# Mutating a minibinder against 5-hydroxyisourate hydrolase

Target, 5-hydroxyisourate hydrolase: MNTITTHVLDTAVGKPATGVSISLEQHGSNGWQPVSKGSTDADGRIKDLTPQGLGAGQYRLVADLASFFAASGRETLYASAQIDFVLPEQGGHYHLPFLISPWSWSTYRGS

Starting binder: GVVKDTDDYRVIVNPDKNGRVSDIVLMMKKANKKTAEEVAKQLRERFDVKVTLYEEKEDKRIFILFIKPRKNPEEIATQILNQ

Every structure and outcome here is a computational prediction, and none is a laboratory measurement.

## Variant 1: K68F

With K68F, on strand 5 of the binder, predicted affinity is higher than for the starting design. The lysine only grazes target A12, whereas the phenylalanine lies against A12, V13 and G14. These small, nonpolar target residues probably suit a flat ring better than a flexible chain with a charged tip. The mutation is carried forward.

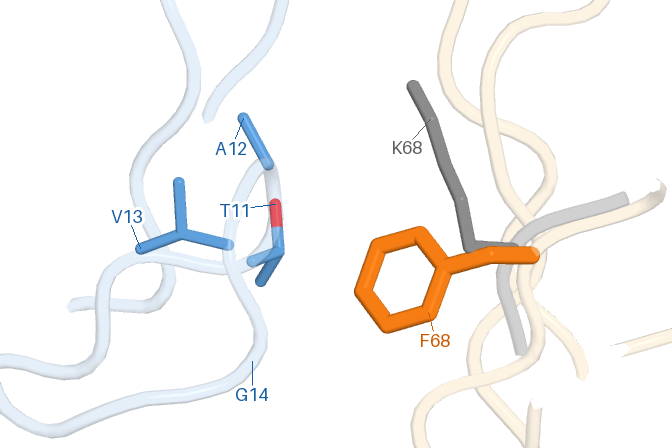
K68F near target T11, A12, V13 and G14, with the old side chain in gray, the new one in orange and target residues in blue. Throughout, dashed lines are the polar contacts of just the one model drawn; only those that persist from model to model count as bonds in the text.

## Variant 2: D23S

D23S, on strand 3, leaves the modelled interaction about as strong as in the best design so far. Serine, like aspartate, makes only marginal contact with target T11 and A12. Elsewhere, target S104 trades its hydrogen bond with binder N14 for one with the backbone of binder G1. Removing the charge and shortening the side chain seems to offer little, and D23 stays.

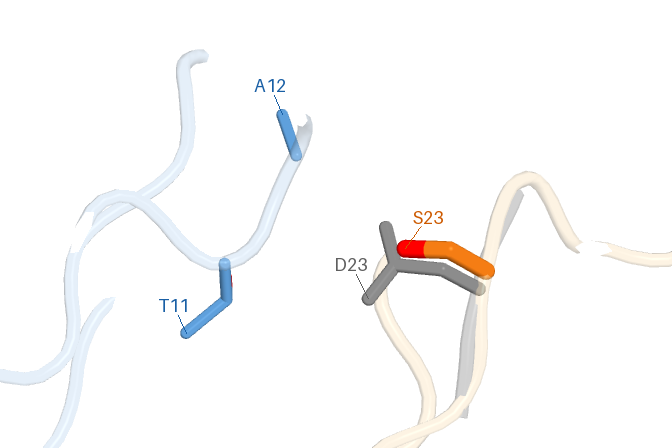
D23S beside target T11 and A12.

## Variant 3: K57R

The loop mutation K57R is computed to be neutral. Lysine rests against target R45, placing positive charges close together, and arginine does the same. The exchange preserves both the contact and any repulsion, which may be why it makes no difference. The binder keeps K57.

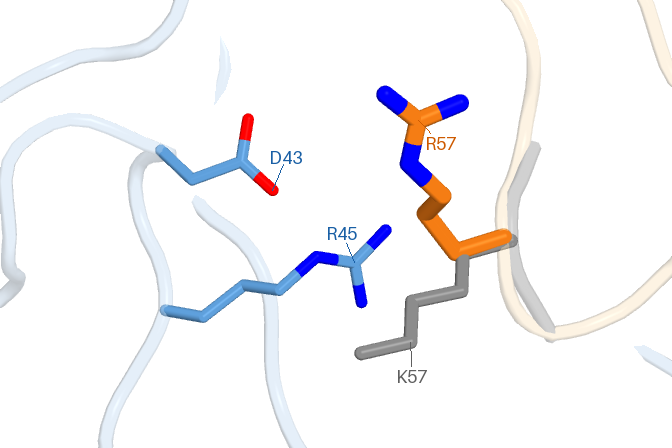
K57R with target D43 and R45.

## Variant 4: P15Q

The modelled interaction gets far weaker with P15Q, on strand 2. Proline sits against target W103 and S104, while glutamine keeps only a glancing contact with W103. Proline rings often fit well against aromatic side chains, and a flexible, polar glutamine is probably a poor substitute. The loss of proline's backbone restraint could add to the cost. P15 is retained.

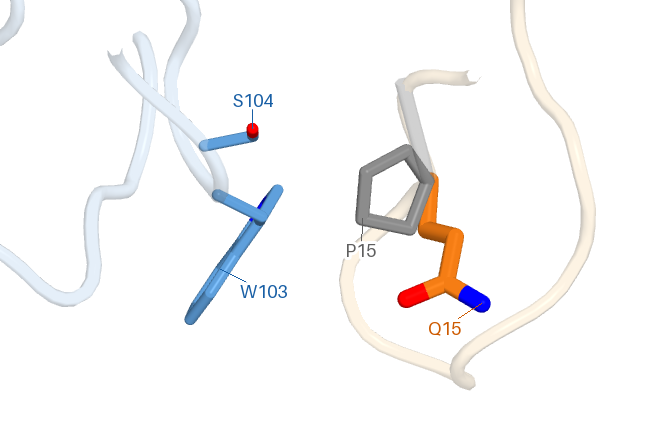
P15Q next to target W103 and S104.

## Variant 5: D23N

D23N, on strand 3, is computed to be favorable. Where aspartate only skims target T11 and A12, asparagine forms a hydrogen bond to the T11 backbone. Its amide can donate a hydrogen bond, which a charged aspartate cannot. Serine also removes the charge but brings no gain, so the new bond is the likelier explanation.

Other contacts rearrange too. The binder's G1 backbone gains a hydrogen bond to target S104 as binder N14 loses its own, and binder D59 picks up one to target S111. Binder F66 loses contact with target L9, and binder F68 with target G14. D23N joins K68F in the best design so far.

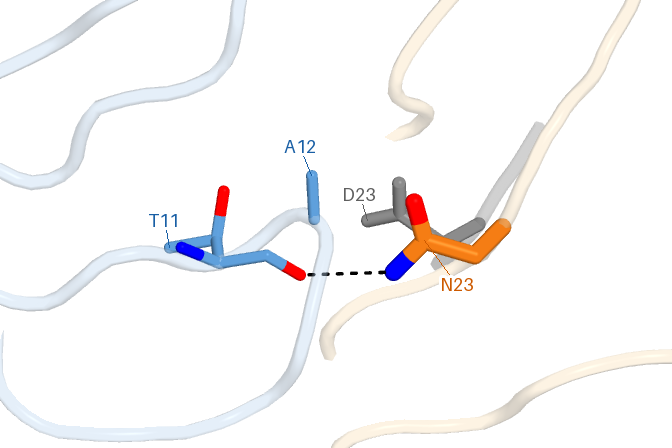
D23N beside target T11 and A12.

## Variant 6: I64F

Predicted affinity is higher with I64F, on strand 5. In the design carrying K68F and D23N, the isoleucine just reaches target L9. Phenylalanine settles against target L9, L99 and Y108, suggesting that the larger ring fills a hydrophobic patch that isoleucine leaves mostly uncovered. The gain comes even though binder K17 stops resting against target E75. The best design so far now carries K68F, D23N and I64F.

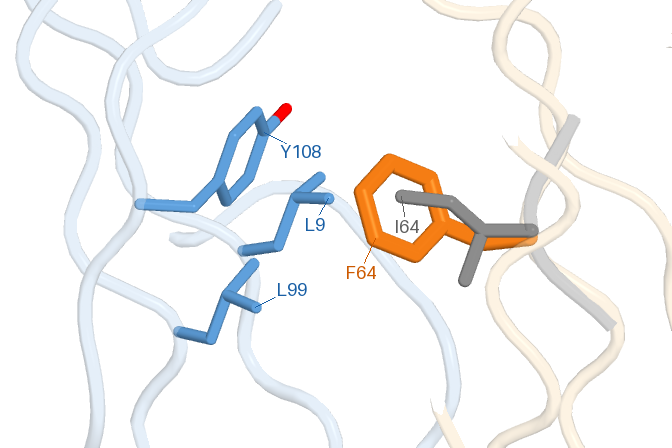
I64F among target L9, L99 and Y108.

## Variant 7: S22A

S22A, on strand 3, makes no appreciable difference to predicted affinity. Neither serine nor alanine holds a consistent contact with the target, so removing the hydroxyl appears to take nothing from the interface. The mutation is not kept.

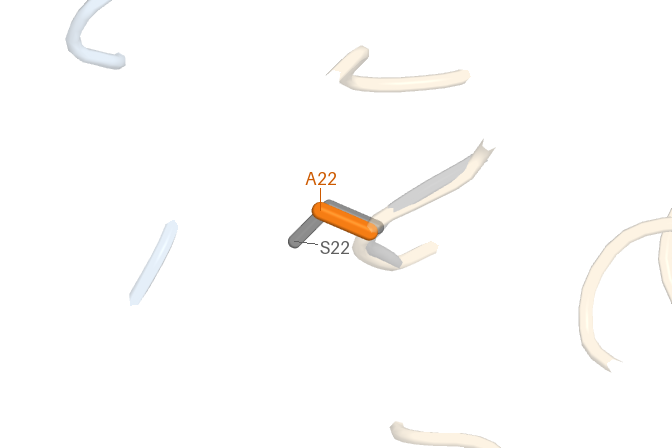
S22A, with no target residue close enough to be drawn.

## Variant 8: E58K

Reversing a loop charge with E58K leaves predicted affinity essentially unchanged. In the best design so far, the glutamate forms a salt bridge with target R45 and leans on target H95. Lysine gives up both and only brushes target R45 and S111. The contacts would suggest a penalty, so they do not explain this result. E58 stays.

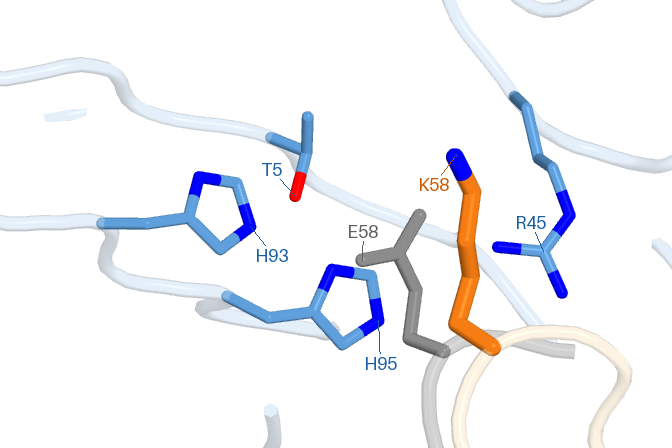
E58K with target T5, R45, H93 and H95.

## Variant 9: D59S

The modelled interaction holds steady with D59S, in the same binder loop. Aspartate contacts and hydrogen-bonds to S111, the last residue of the target chain, whereas serine has only a faint contact with target G110. Binder K17 regains its contact with target E75. Chain ends are often mobile, so a bond there may be worth little. D59 is retained.

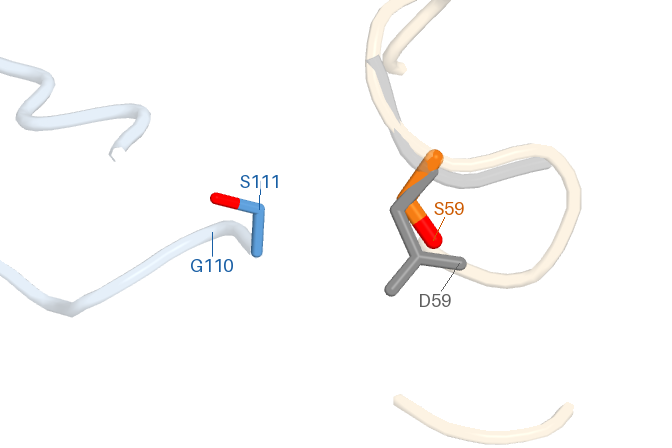
D59S near target G110 and S111.

## Variant 10: F68L

F68L, on strand 5, lowers predicted affinity. Phenylalanine covers target A12 and V13, but leucine hardly reaches T11 and A12. Binder K17 again meets target E75, without making up the loss. Hydrophobic character alone seems insufficient at position 68, where the reach and flat face of a ring probably matter. The binder keeps F68.

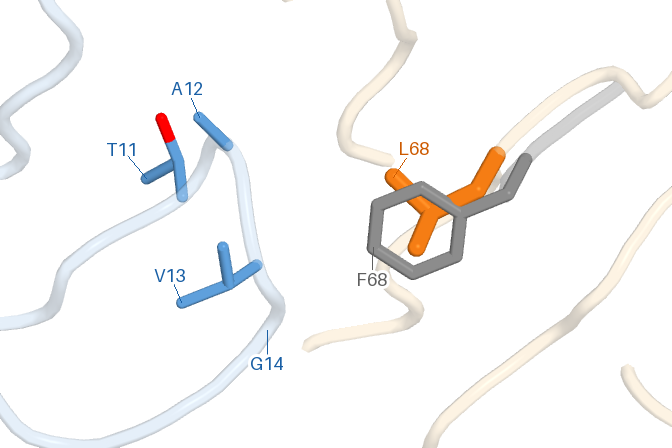
F68L near target T11, A12, V13 and G14.

## Variant 11: F64E

F64E, on strand 5, is computed to be strongly unfavorable. The ring's contacts with target L9, L99 and Y108 disappear, the binder moves to a different position, and the glutamate forms a salt bridge with target K37. Binder E56 also loses its hydrogen bond to target H7 and its salt bridge with target R45.

Burying a carboxylate among nonpolar side chains is costly, which plausibly drives the movement. The new salt bridge belongs to a disrupted interface and does not rescue it. F64 stays.

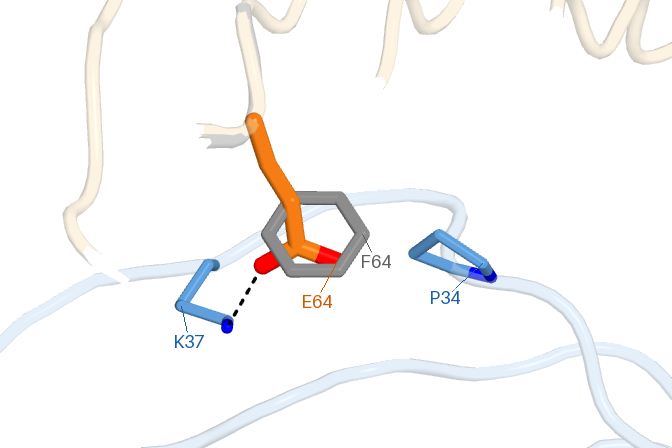
F64E with target P34 and K37, the old binder superimposed on the new pose.

## Variant 12: Y54Q

Predicted affinity is about the same with Y54Q, on strand 4. Tyrosine hydrogen-bonds to target H7 and lies against H7, L9 and P16, while glutamine keeps only the P16 contact. Binder E58 loses its salt bridge with target R45 but meets target T5, and binder K17 meets target E75. These gains might offset the losses, though the contacts give no clear reason for the tolerance. Y54 is retained.

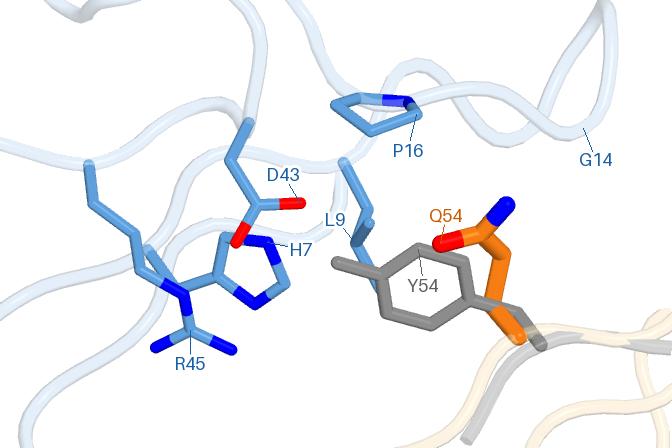
Y54Q with target H7, L9, G14, P16, D43 and R45.

## Variant 13: E58L

The loop mutation E58L neither strengthens nor weakens the modelled interaction noticeably. Leucine preserves the contact with target H95 but cannot form the salt bridge with target R45, and binder E56 loses its hydrogen bond to target H7. As with E58K, the salt bridge looks dispensable. The mutation is not carried forward.

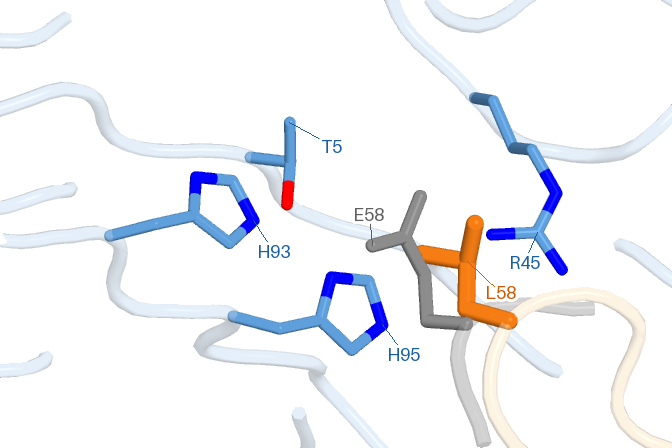
E58L with target T5, R45, H93 and H95.

## Variant 14: I62M

I62M, in the loop before strand 5, comes out neutral in the prediction. Isoleucine scarcely meets target Y108, while the longer methionine rests against it, and binder K17 regains contact with target E75. The closer fit may be too modest to repay the cost of ordering a flexible side chain. I62 stays.

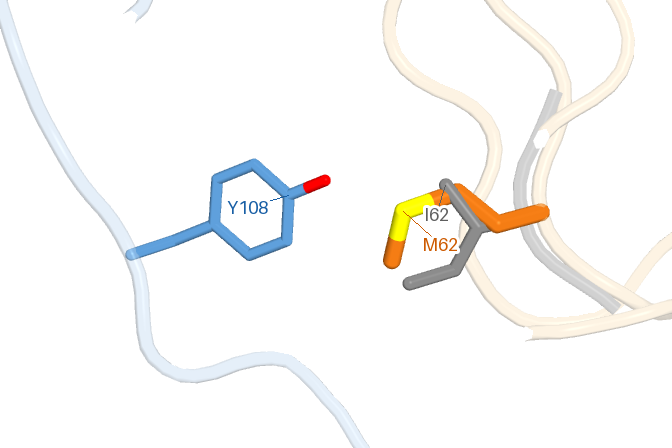
I62M beside target Y108.

## Variant 15: E58D

Shortening the loop's glutamate with E58D has little effect on predicted affinity. Aspartate keeps the salt bridge with target R45 and the contact with target H95, and adds a hydrogen bond to H95. Binder K17 also returns to target E75. Polar bonds must compete with water, which may explain why the extra one brings no benefit. E58 is retained.

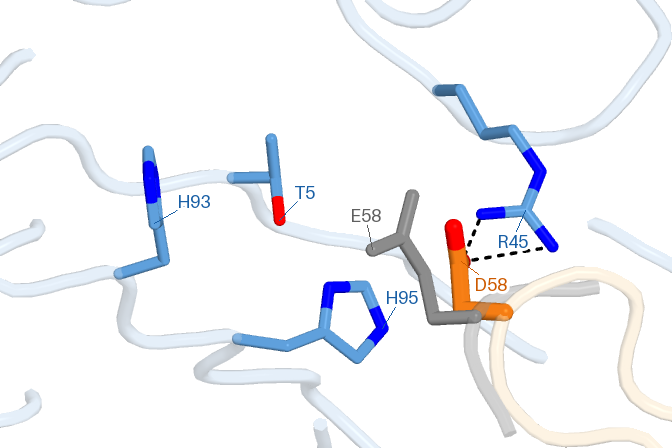
E58D with target T5, R45, H93 and H95.

## Variant 16: F68Y

With F68Y, on strand 5, the modelled interaction is on a par with the best design so far. Phenylalanine's nonpolar contacts with target A12 and V13 give way to hydrogen bonds from tyrosine to the backbone of target A12 and G14. Binder F66 regains contact with target L9, and binder K17 with target E75.

Both aromatic residues fare better than lysine or leucine, which suggests that a ring can reach this stretch of the target and engage it in either way. The binder keeps F68.

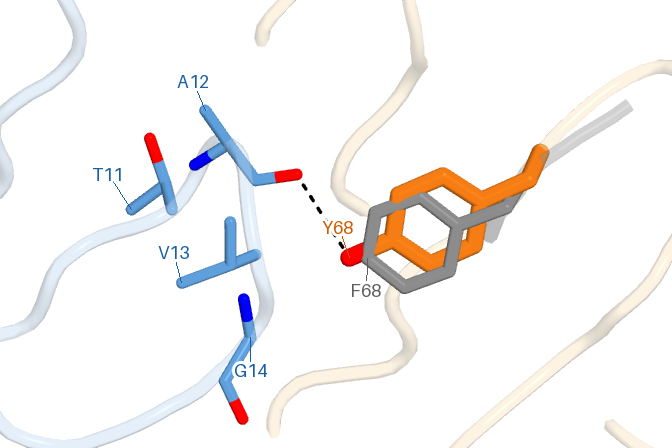
F68Y near target T11, A12, V13 and G14.

## Variant 17: D59E

The computed effect of the loop mutation D59E is negligible. Glutamate hydrogen-bonds to target S111 as aspartate does, adds a bond to that residue's backbone, and lies against target G110 instead of S111. Binder E58 nestles against target R45, and binder K17 against target E75. Together with D59S, this suggests that contacts with the target's chain end matter little. D59 stays.

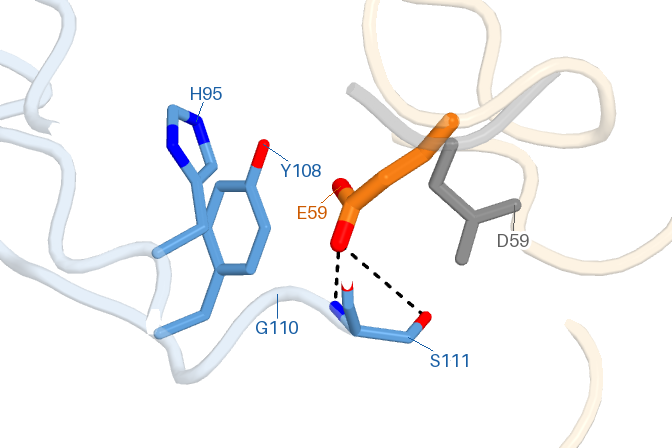
D59E with target H95, Y108, G110 and S111.

## Variant 18: F66N

The modelled interaction gets weaker with F66N, on strand 5. Phenylalanine spans target T11 and G14, whereas asparagine reaches only G14. The smaller, polar side chain probably buries less of this surface, and it forms no hydrogen bond to the target in return. F66 is retained.

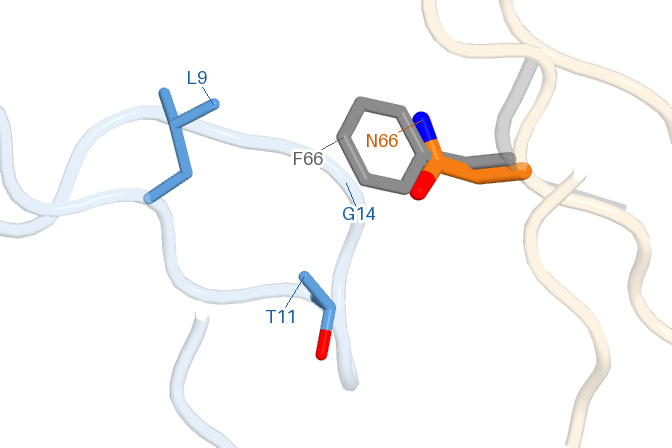
F66N near target L9, T11 and G14.

## Variant 19: E58A

E58A leaves predicted affinity level with the best design so far. Alanine at this loop position still contacts target H95, although the salt bridge with target R45 is gone. Since lysine, leucine, aspartate and alanine all fare like glutamate, this side chain appears to contribute little. The mutation is not kept.

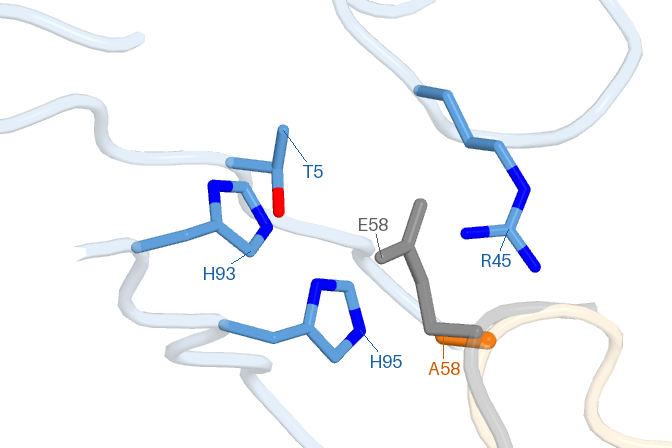
E58A with target T5, R45, H93 and H95.

## The design with D23N, I64F and K68F

The best design overall is variant 6, which combines D23N, I64F and K68F. Its predicted affinity is far higher than that of the starting design, and its interface is modelled with confidence.

Final binder: GVVKDTDDYRVIVNPDKNGRVSNIVLMMKKANKKTAEEVAKQLRERFDVKVTLYEEKEDKRIFFLFIFPRKNPEEIATQILNQ

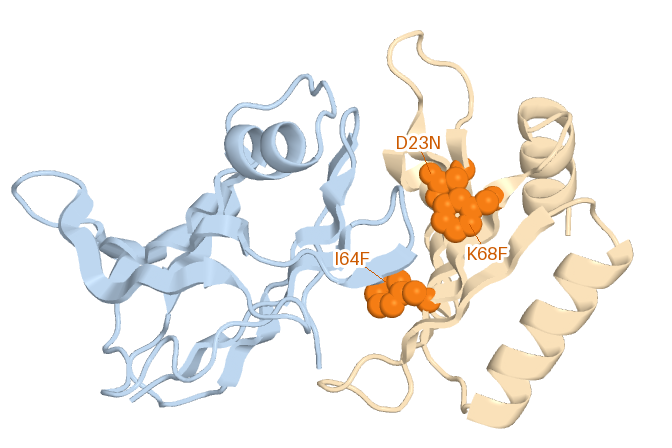
The whole final complex, with the target in pale blue, the binder in pale orange and side chains that differ from the start as orange spheres.

## What this target wants from a binder

The predictions favor a row of aromatic side chains along binder strand 5. F64 covers the hydrophobic patch of target L9, L99 and Y108, F66 spans target T11 and G14, and F68 lies over target A12 and V13. Tyrosine serves about equally well at position 68. They also favor proline at binder position 15, against target W103 and S104, and asparagine at position 23, hydrogen-bonded to the backbone of target T11.

Binder positions 22, 54, 57, 58, 59 and 62 tolerate the substitutions tried, and adding contacts there brings no computed gain. Other residues take part in the final interface but are untested, including binder R10 at target T107, binder N14 and V25 at target T11, binder M27 at target Y108, and binder E56 at target H7 and R45.

The predictions argue most strongly against glutamate at binder position 64 and glutamine at position 15. They also disfavor asparagine at 66 and leucine or lysine at 68. On this target, they favor keeping those rings in contact over adding polar bonds from the binder's loop at positions 58 and 59.